# Fitting a nanobody to a MerR family regulator

How can a binder fit a helical surface where charged and oily side chains lie side by side? This site on a MerR family transcriptional regulator from an Alphaproteobacteria bacterium mixes arginines and acidic residues with leucine, methionine and tyrosine. Covering nonpolar groups is generally favorable, but stripping water from a charge has a cost.

Target sequence: MIAFDELMRRFAELNAAELSRWVENRWVVPETATEEGGERWVFHEVDVARVELILDIRREFAVDDEALSLVLSLLDQVYSLRRQMRRLCDALEQQPPEIRDAIRRALPPASRET

Starting nanobody: EVQLVESGGGLVQPGGSLRLSCAASGSTSGINYMAWYRQAPGKGRELVAGIETPGYIDYADSVKGRFTISRDNAKNTLYLQMNSLRPEDTAVYYCAFAELNDDVFIEKYYWGQGTLVTVSS

Computed backbone of the complex, before any changes:
Amino acid sequence: MIAFDELMRRFAELNAAELSRWVENRWVVPETATEEGGERWVFHEVDVARVELILDIRREFAVDDEALSLVLSLLDQVYSLRRQMRRLCDALEQQPPEIRDAIRRALPPASRET
Amino acid sequence: EVQLVESGGGLVQPGGSLRLSCAASGSTSGINYMAWYRQAPGKGRELVAGIETPGYIDYADSVKGRFTISRDNAKNTLYLQMNSLRPEDTAVYYCAFAELNDDVFIEKYYWGQGTLVTVSS
Repeated sequence: MIAFDELMRRFAELNAAELSRWVENRWVVPETATEEGGERWVFHEVDVARVELILDIRREFAVDDEALSLVLSLLDQVYSLRRQMRRLCDALEQQPPEIRDAIRRALPPASRET
Repeated sequence: EVQLVESGGGLVQPGGSLRLSCAASGSTSGINYMAWYRQAPGKGRELVAGIETPGYIDYADSVKGRFTISRDNAKNTLYLQMNSLRPEDTAVYYCAFAELNDDVFIEKYYWGQGTLVTVSS
């Protein structure tokens, strides 16, 4: 985990006003720690990856903030659904073979599976 | 083909820390999901933590705040930092690499052989 200033040093194209705006827009959601001197943002590995993602999108597509907000919302929904499906598949794999086979027979075959 | 070798397991007292490593060898082209699973005696294998490219991380609720998953792309190595360990964390920990595609269901996970973590006083 890293502090606000260290994050800005890691990414040369990032500035304080911009990062603060992203946190205010909830595009990046760091942990708030209460330490001596007041509240501070703490950025974990997931938050650093989020900052990098935002920078990559902006660099590749030259989008404005409104479009960026939409893209991030859609990406978050897609990956949330992927996580939910993965958790379901993991739970299914823990079932006895009879139950797994019955469920597979009830589903359409995957066109890529052989 | 991907081959995975876990290390870093051992015996530790409650409240202690361990760092697990998973070194990948072979072709990792197409791998976009890396995870740690664990299996306690008499129980099913469960997800502990996973990283999906481009940086979406998932933690089991029971380890959130205590465990940290990370990777080193240059070394093709996945890590699990385990802090504040509890007796219920006792399990064999498995590293898994996979290619997740748009269908969400992947055909092939690559698994390591596992490393034992025992948390006991």

All structures and outcomes here are computed predictions, untested in the laboratory. Numbering is sequential along each chain, without an antibody scheme.

Initially, the binder's CDR2 loop meets target residues from V46 to R87, CDR1 touches R86, and CDR3 lies along the stretch from R82 to C89. Each round is compared with the baseline, the best design so far.

## Round 1: G to S at position 55, Y to N at position 59, L to M at position 100

Q: What do these substitutions in CDR2 and CDR3 do together?

A: Predicted affinity falls, so the baseline stays. Binder G55 grazes target V46 and A49, Y59 grazes target R87, and L100 rests on target R86. The variant cannot be placed reliably, and no single substitution can be blamed.

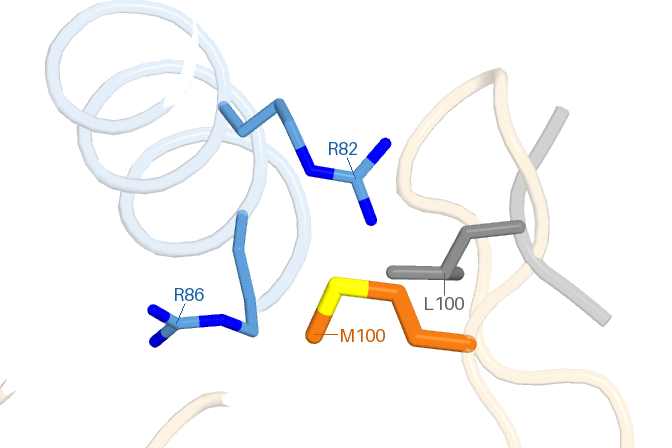
L to M at position 100 beside target R82 and R86, with the old side chain gray, the new one orange and target residues blue. These views use one predicted model apiece and draw its polar contacts as dashes; the text follows the consensus of the predictions, so the two can differ.

## Round 2: N to D at position 101, V to G at position 104, F to I at position 105

Q: How does this reworked CDR3 fare?

A: It is superior by the score and becomes the baseline. D101 keeps a backbone hydrogen bond to target R82, and I105 still covers target M85 and C89. Position 104 trades contact with M85 for a backbone hydrogen bond to target R86. Binder D102 gains a backbone bond to R82, and binder I106 settles against R86. Added negative charge and flexibility may suit these arginines, though the contributions are inseparable.

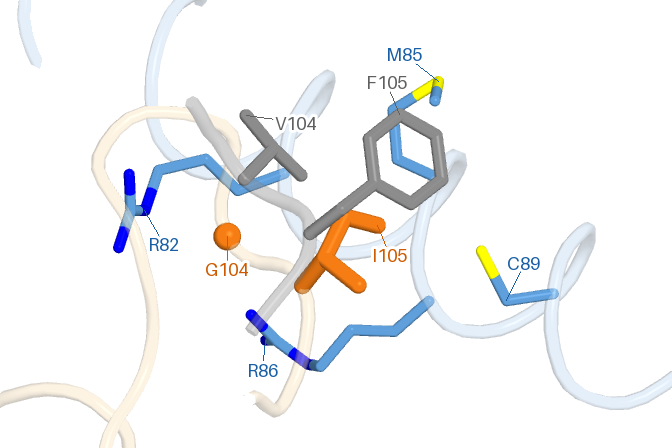
F to I at position 105 and V to G at position 104, with target R82, M85, R86 and C89.

## Round 3: D to G at position 58

Q: What happens without this CDR2 side chain?

A: Predicted affinity falls sharply, and D58 is retained. The aspartate lies against target R83 and forms a salt bridge with R87. With glycine the model finds no convincing arrangement, suggesting that this charge pair anchors the loop.

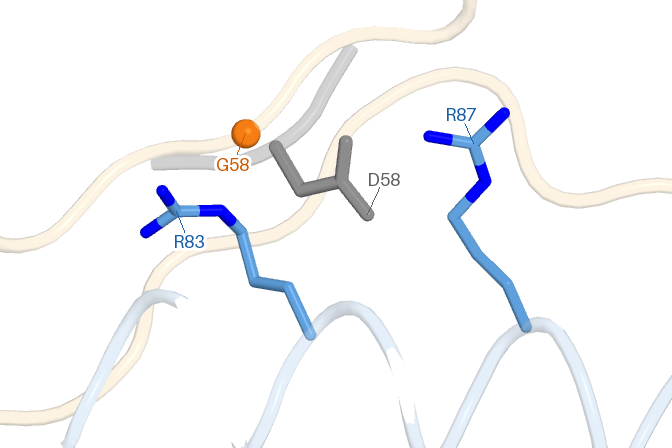
D to G at position 58, with target R83 and R87.

## Round 4: Y to N at position 56, D to G at position 102, I to F at position 105

Q: What follows from changing both loops this way?

A: The combination is expected to hurt and is dropped. Binder Y56 hydrogen-bonds to target R50 and D76 while nestling against L53, L75 and Y79. The smaller N56 keeps only Y79 and adds a bond to target R83.

Positions 102 and 105 keep their contacts, but binder E52 loses target Y79, and binder G104 and I106 lose target R86. New framework bonds to target D90 and Q94 apparently cannot compensate.

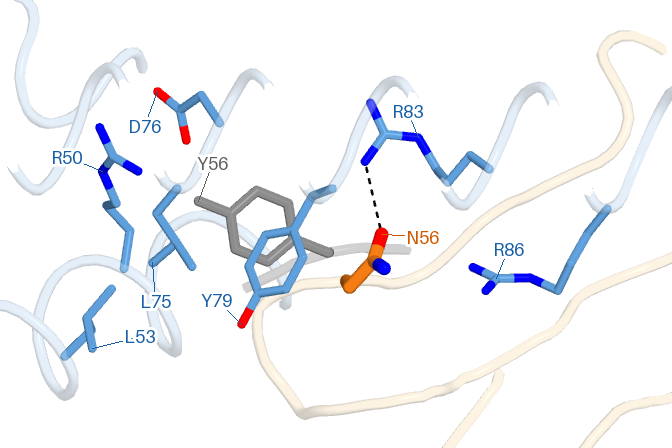
Y to N at position 56, with target residues including R50, D76, Y79 and R83.

## Round 5: G to D at position 104

Q: How does another acid in CDR3 perform?

A: The variant is less likely to bind, by the model, so G104 stays. Glycine's backbone bonds to target R86, whereas the aspartate variant has no dependable placement. A side chain may hinder that backbone geometry, even with a complementary charge.

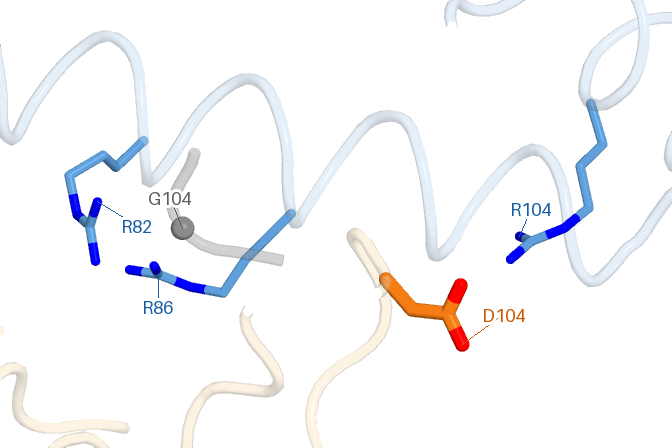
G to D at binder position 104, overlaid on the earlier design's pose, with the target's R82, R86 and R104.

## Round 6: P to L at position 54

Q: What does leucine do in this part of CDR2?

A: Predicted affinity rises, and L54 is carried forward. In the baseline, proline only brushes target A49, while leucine presses against target Y79. Its longer nonpolar side chain probably covers the aromatic ring better.

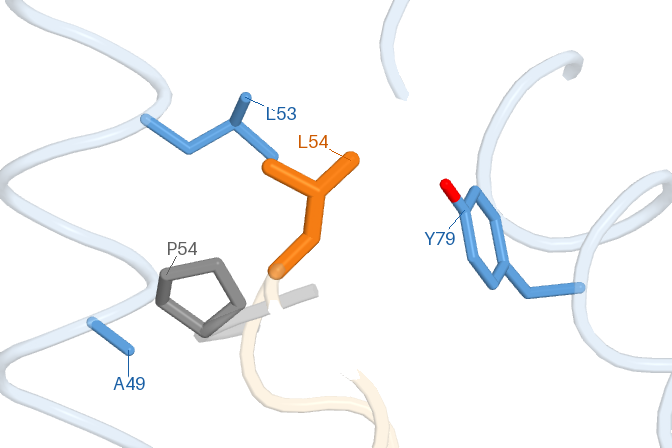
P to L at position 54, with target A49, L53 and Y79.

## Round 7: Y to W at position 56

Q: How does a larger aromatic residue compare?

A: It is far inferior by the score and is rejected. Tyrosine bonds to target R50 and D76 and fits against L75 and Y79, while tryptophan leaves the complex uncertain. The bulkier ring, lacking a hydroxyl, may match neither the space nor its polar partners.

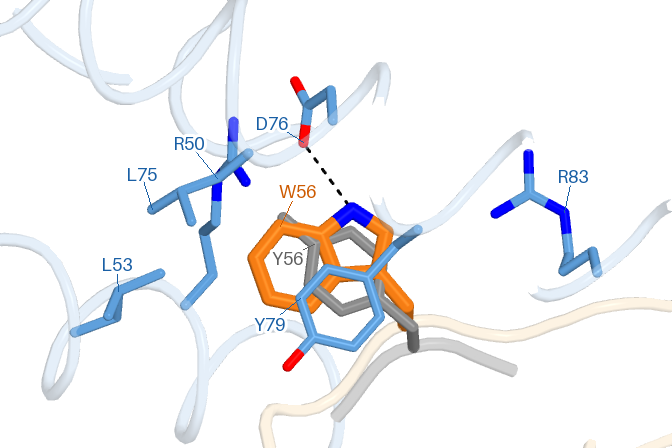
Y to W at position 56, with target residues including R50, L75, D76 and Y79.

## Round 8: Y to R at position 33, E to L at position 52, G to Y at position 55

Q: What is the joint effect in CDR1 and CDR2?

A: The set is predicted to be very harmful and is discarded. It removes binder E52's salt bridges to target R82 and R86, puts a positive charge where Y33 touches R86, and adds bulk near target V46 and A49. Any of these could explain why no credible complex emerges.

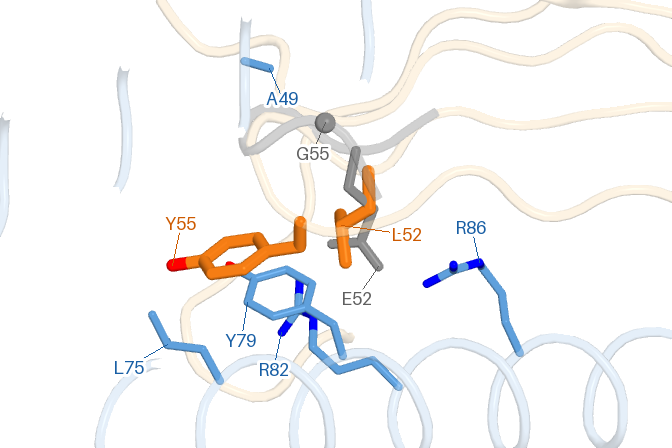
G to Y at position 55 and E to L at position 52, overlaid on the earlier design's pose, with target A49, L75, Y79, R82 and R86.

## Round 9: T to N at position 53

Q: Does this polar exchange in CDR2 matter?

A: Predicted affinity is about unchanged, and T53 remains. Neither residue holds a lasting contact with the target, which plausibly explains the indifference.

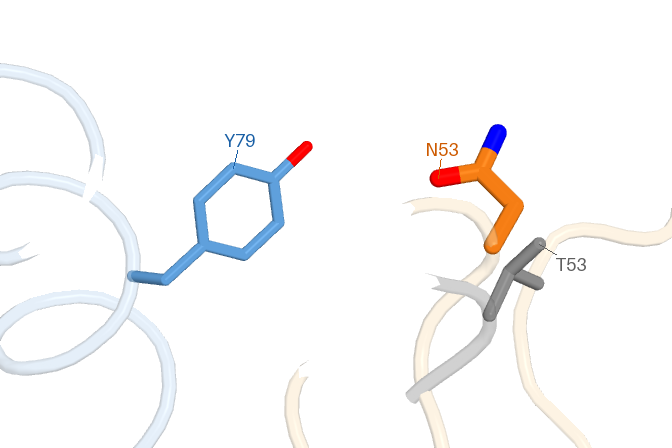
T to N at position 53, with target Y79.

## Round 10: I to L at positions 57 and 105

Q: What comes of moving these side chains' branch points?

A: The pair is predicted to be harmless, without displacing the baseline. Position 57 still touches target V46. L105 extends from target M85 to R86 and C89, and binder E52 adds packing against R86. Extra contacts evidently need not improve a design.

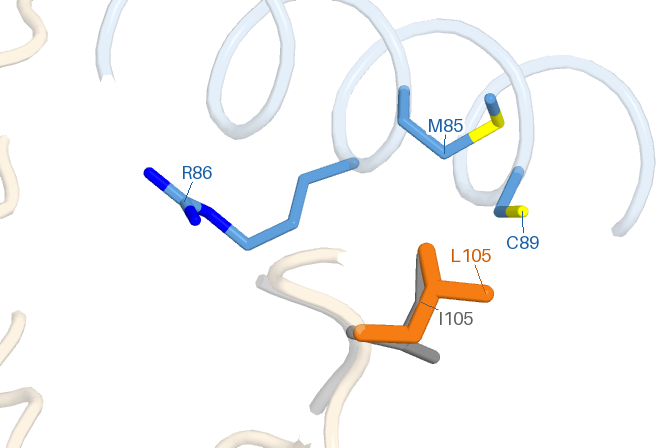
I to L at position 105, with target M85, R86 and C89.

## Round 11: I to M at position 57

Q: How does an unbranched side chain fare here?

A: It is expected to help, and M57 joins the baseline. Methionine keeps this CDR2 position's contact with target V46 and also reaches E45. Its length and flexibility may provide a fit that isoleucine and leucine miss.

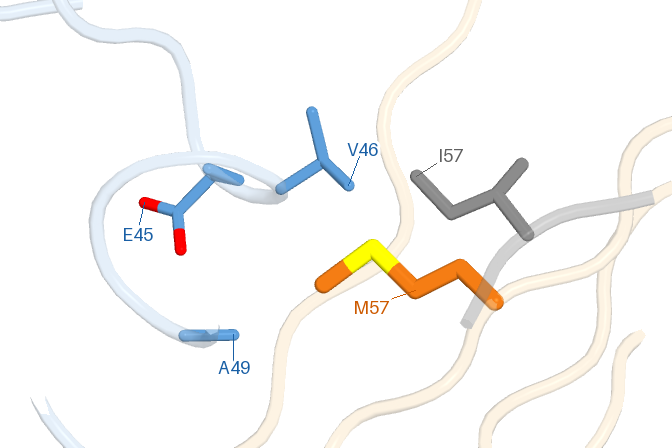
I to M at position 57, with target E45, V46 and A49.

## Round 12: D to F at position 58

Q: What if a ring replaces the acid?

A: By the model, binding becomes much less likely, so D58 stays. Phenylalanine still leans on target R83, but the salt bridge to R87 disappears, as does binder G104's bond to target R86. Together with the glycine result, this suggests that packing cannot replace the charge.

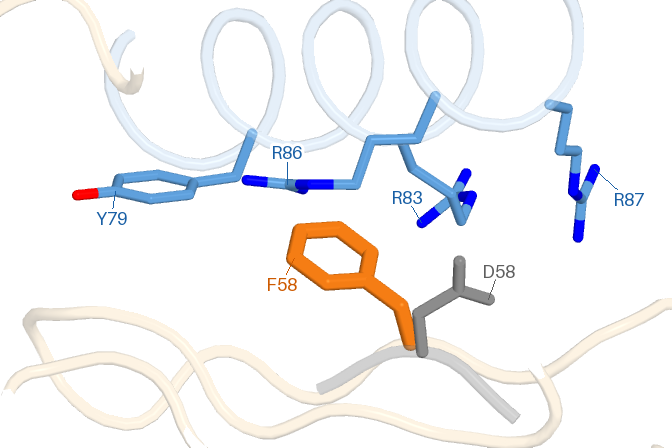
D to F at position 58, with target Y79, R83, R86 and R87.

## Round 13: Y to M at position 33, A to L at position 98

Q: What do these nonpolar substitutions in CDR1 and CDR3 do?

A: Together they are predicted to be helpful, and both are kept. M33 rests on target R86 as tyrosine does, and neither residue at 98 steadily touches the target. The contacts do not explain the gain.

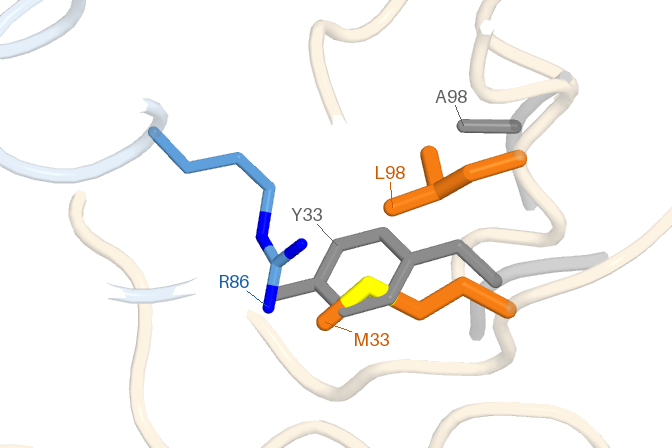
Y to M at position 33 and A to L at position 98, with target R86.

## Round 14: D to Y at position 103

Q: How does trading this CDR3 acid for tyrosine turn out?

A: The designs are about level by the score, and the baseline stands. Both residues merely skim target R82 and M85, so the charge seems to contribute little.

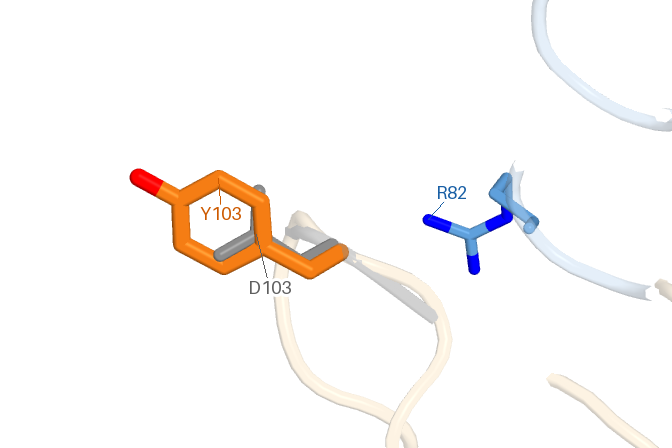
D to Y at position 103, with target R82.

## Round 15: Y to I at position 56, I to V at position 105

Q: What do smaller side chains do at these positions?

A: Predicted affinity falls steeply, and neither is adopted. In the baseline, Y56 bonds to target D76 amid L53, L75 and Y79, while I105 covers target M85 and C89. The variant has no trustworthy pose. Earlier rounds point to the lost tyrosine, although valine may contribute.

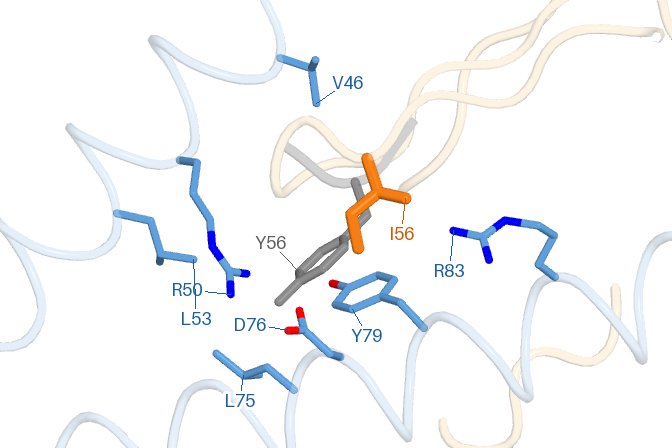
Y to I at position 56, with target residues including L53, L75, D76 and Y79.

## Round 16: D to W at position 103

Q: What does the largest side chain do here?

A: It is expected neither to help nor to hurt, so D103 remains. Like aspartate, tryptophan hardly meets target R82 and M85. Binder K64 comes near the like-charged target R87, with no evident net penalty.

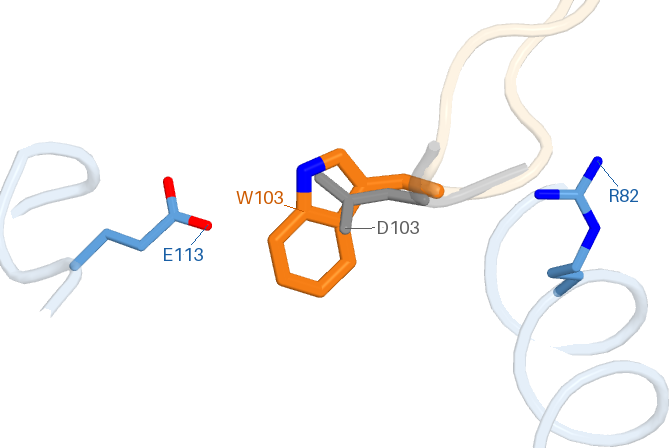
D to W at position 103, with target R82 and E113.

## Round 17: D to R at position 103

Q: What does reversing the charge do?

A: Predicted affinity holds roughly steady, leaving the baseline in place. Contact with target R82 and M85 stays marginal, so the arginine can probably avoid the target's positive charges.

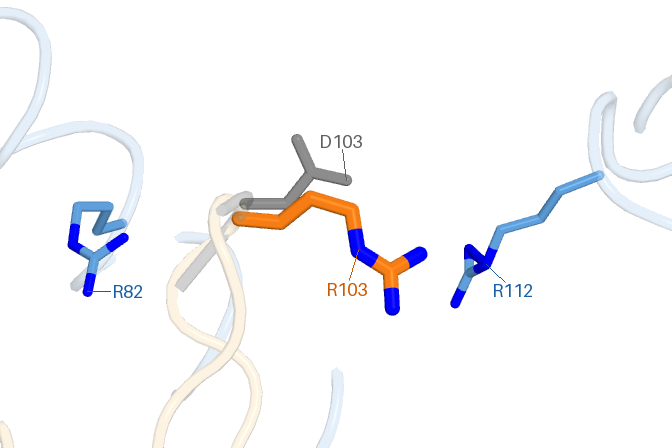
D to R at position 103, with target R82 and R112.

## Round 18: I to V at position 106

Q: Does one carbon fewer matter at this CDR3 position?

A: The trim is predicted to be harmless but is not carried forward. Isoleucine sits against target R86, which valine scarcely reaches, suggesting that this contact is a minor one.

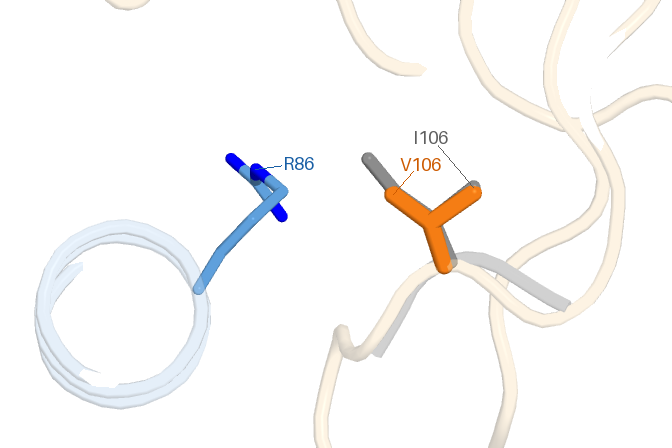
I to V at position 106, with target R86.

## What this target wants from a binder

The best design is the baseline from round 13, far superior to the start by the score. It carries M33, L54, M57, L98, D101, G104 and I105, and its interface is predicted with confidence.

Final sequence: EVQLVESGGGLVQPGGSLRLSCAASGSTSGINMMAWYRQAPGKGRELVAGIETLGYMDYADSVKGRFTISRDNAKNTLYLQMNSLRPEDTAVYYCAFLELDDDGIIEKYYWGQGTLVTVSS

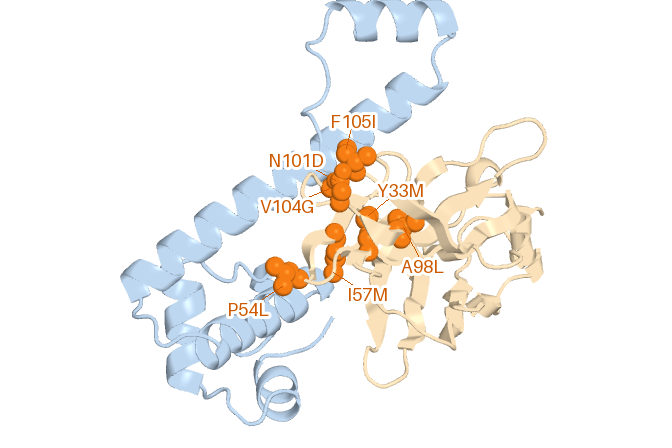
The whole final complex, with the target pale blue, the binder pale orange and side chains that differ from the start as orange spheres.

The predictions favor CDR2 acids placed directly against the target's arginines. Binder D58 pairs with target R87, and binder E52 with target R82 and R86, although E52 is never changed alone. They also favor tyrosine at 56, whose ring and hydroxyl suit target L53, L75, Y79 and D76.

Around these, the model prefers nonpolar side chains with reach: L54 on target L53 and Y79, and M57 on target E45 and V46. In CDR3, it favors a backbone that bonds to target R82 through positions 101 and 102 and to target R86 through G104, with isoleucine or leucine at 105 covering target M85 and C89. Binder M33, L100 and I106 flank R86, with M33 favored jointly with L98.

Positions 53, 103 and 106 tolerate the substitutions tried. The predictions argue against removing the acid at 58, replacing the tyrosine at 56, or putting aspartate at 104 simply because arginines are nearby.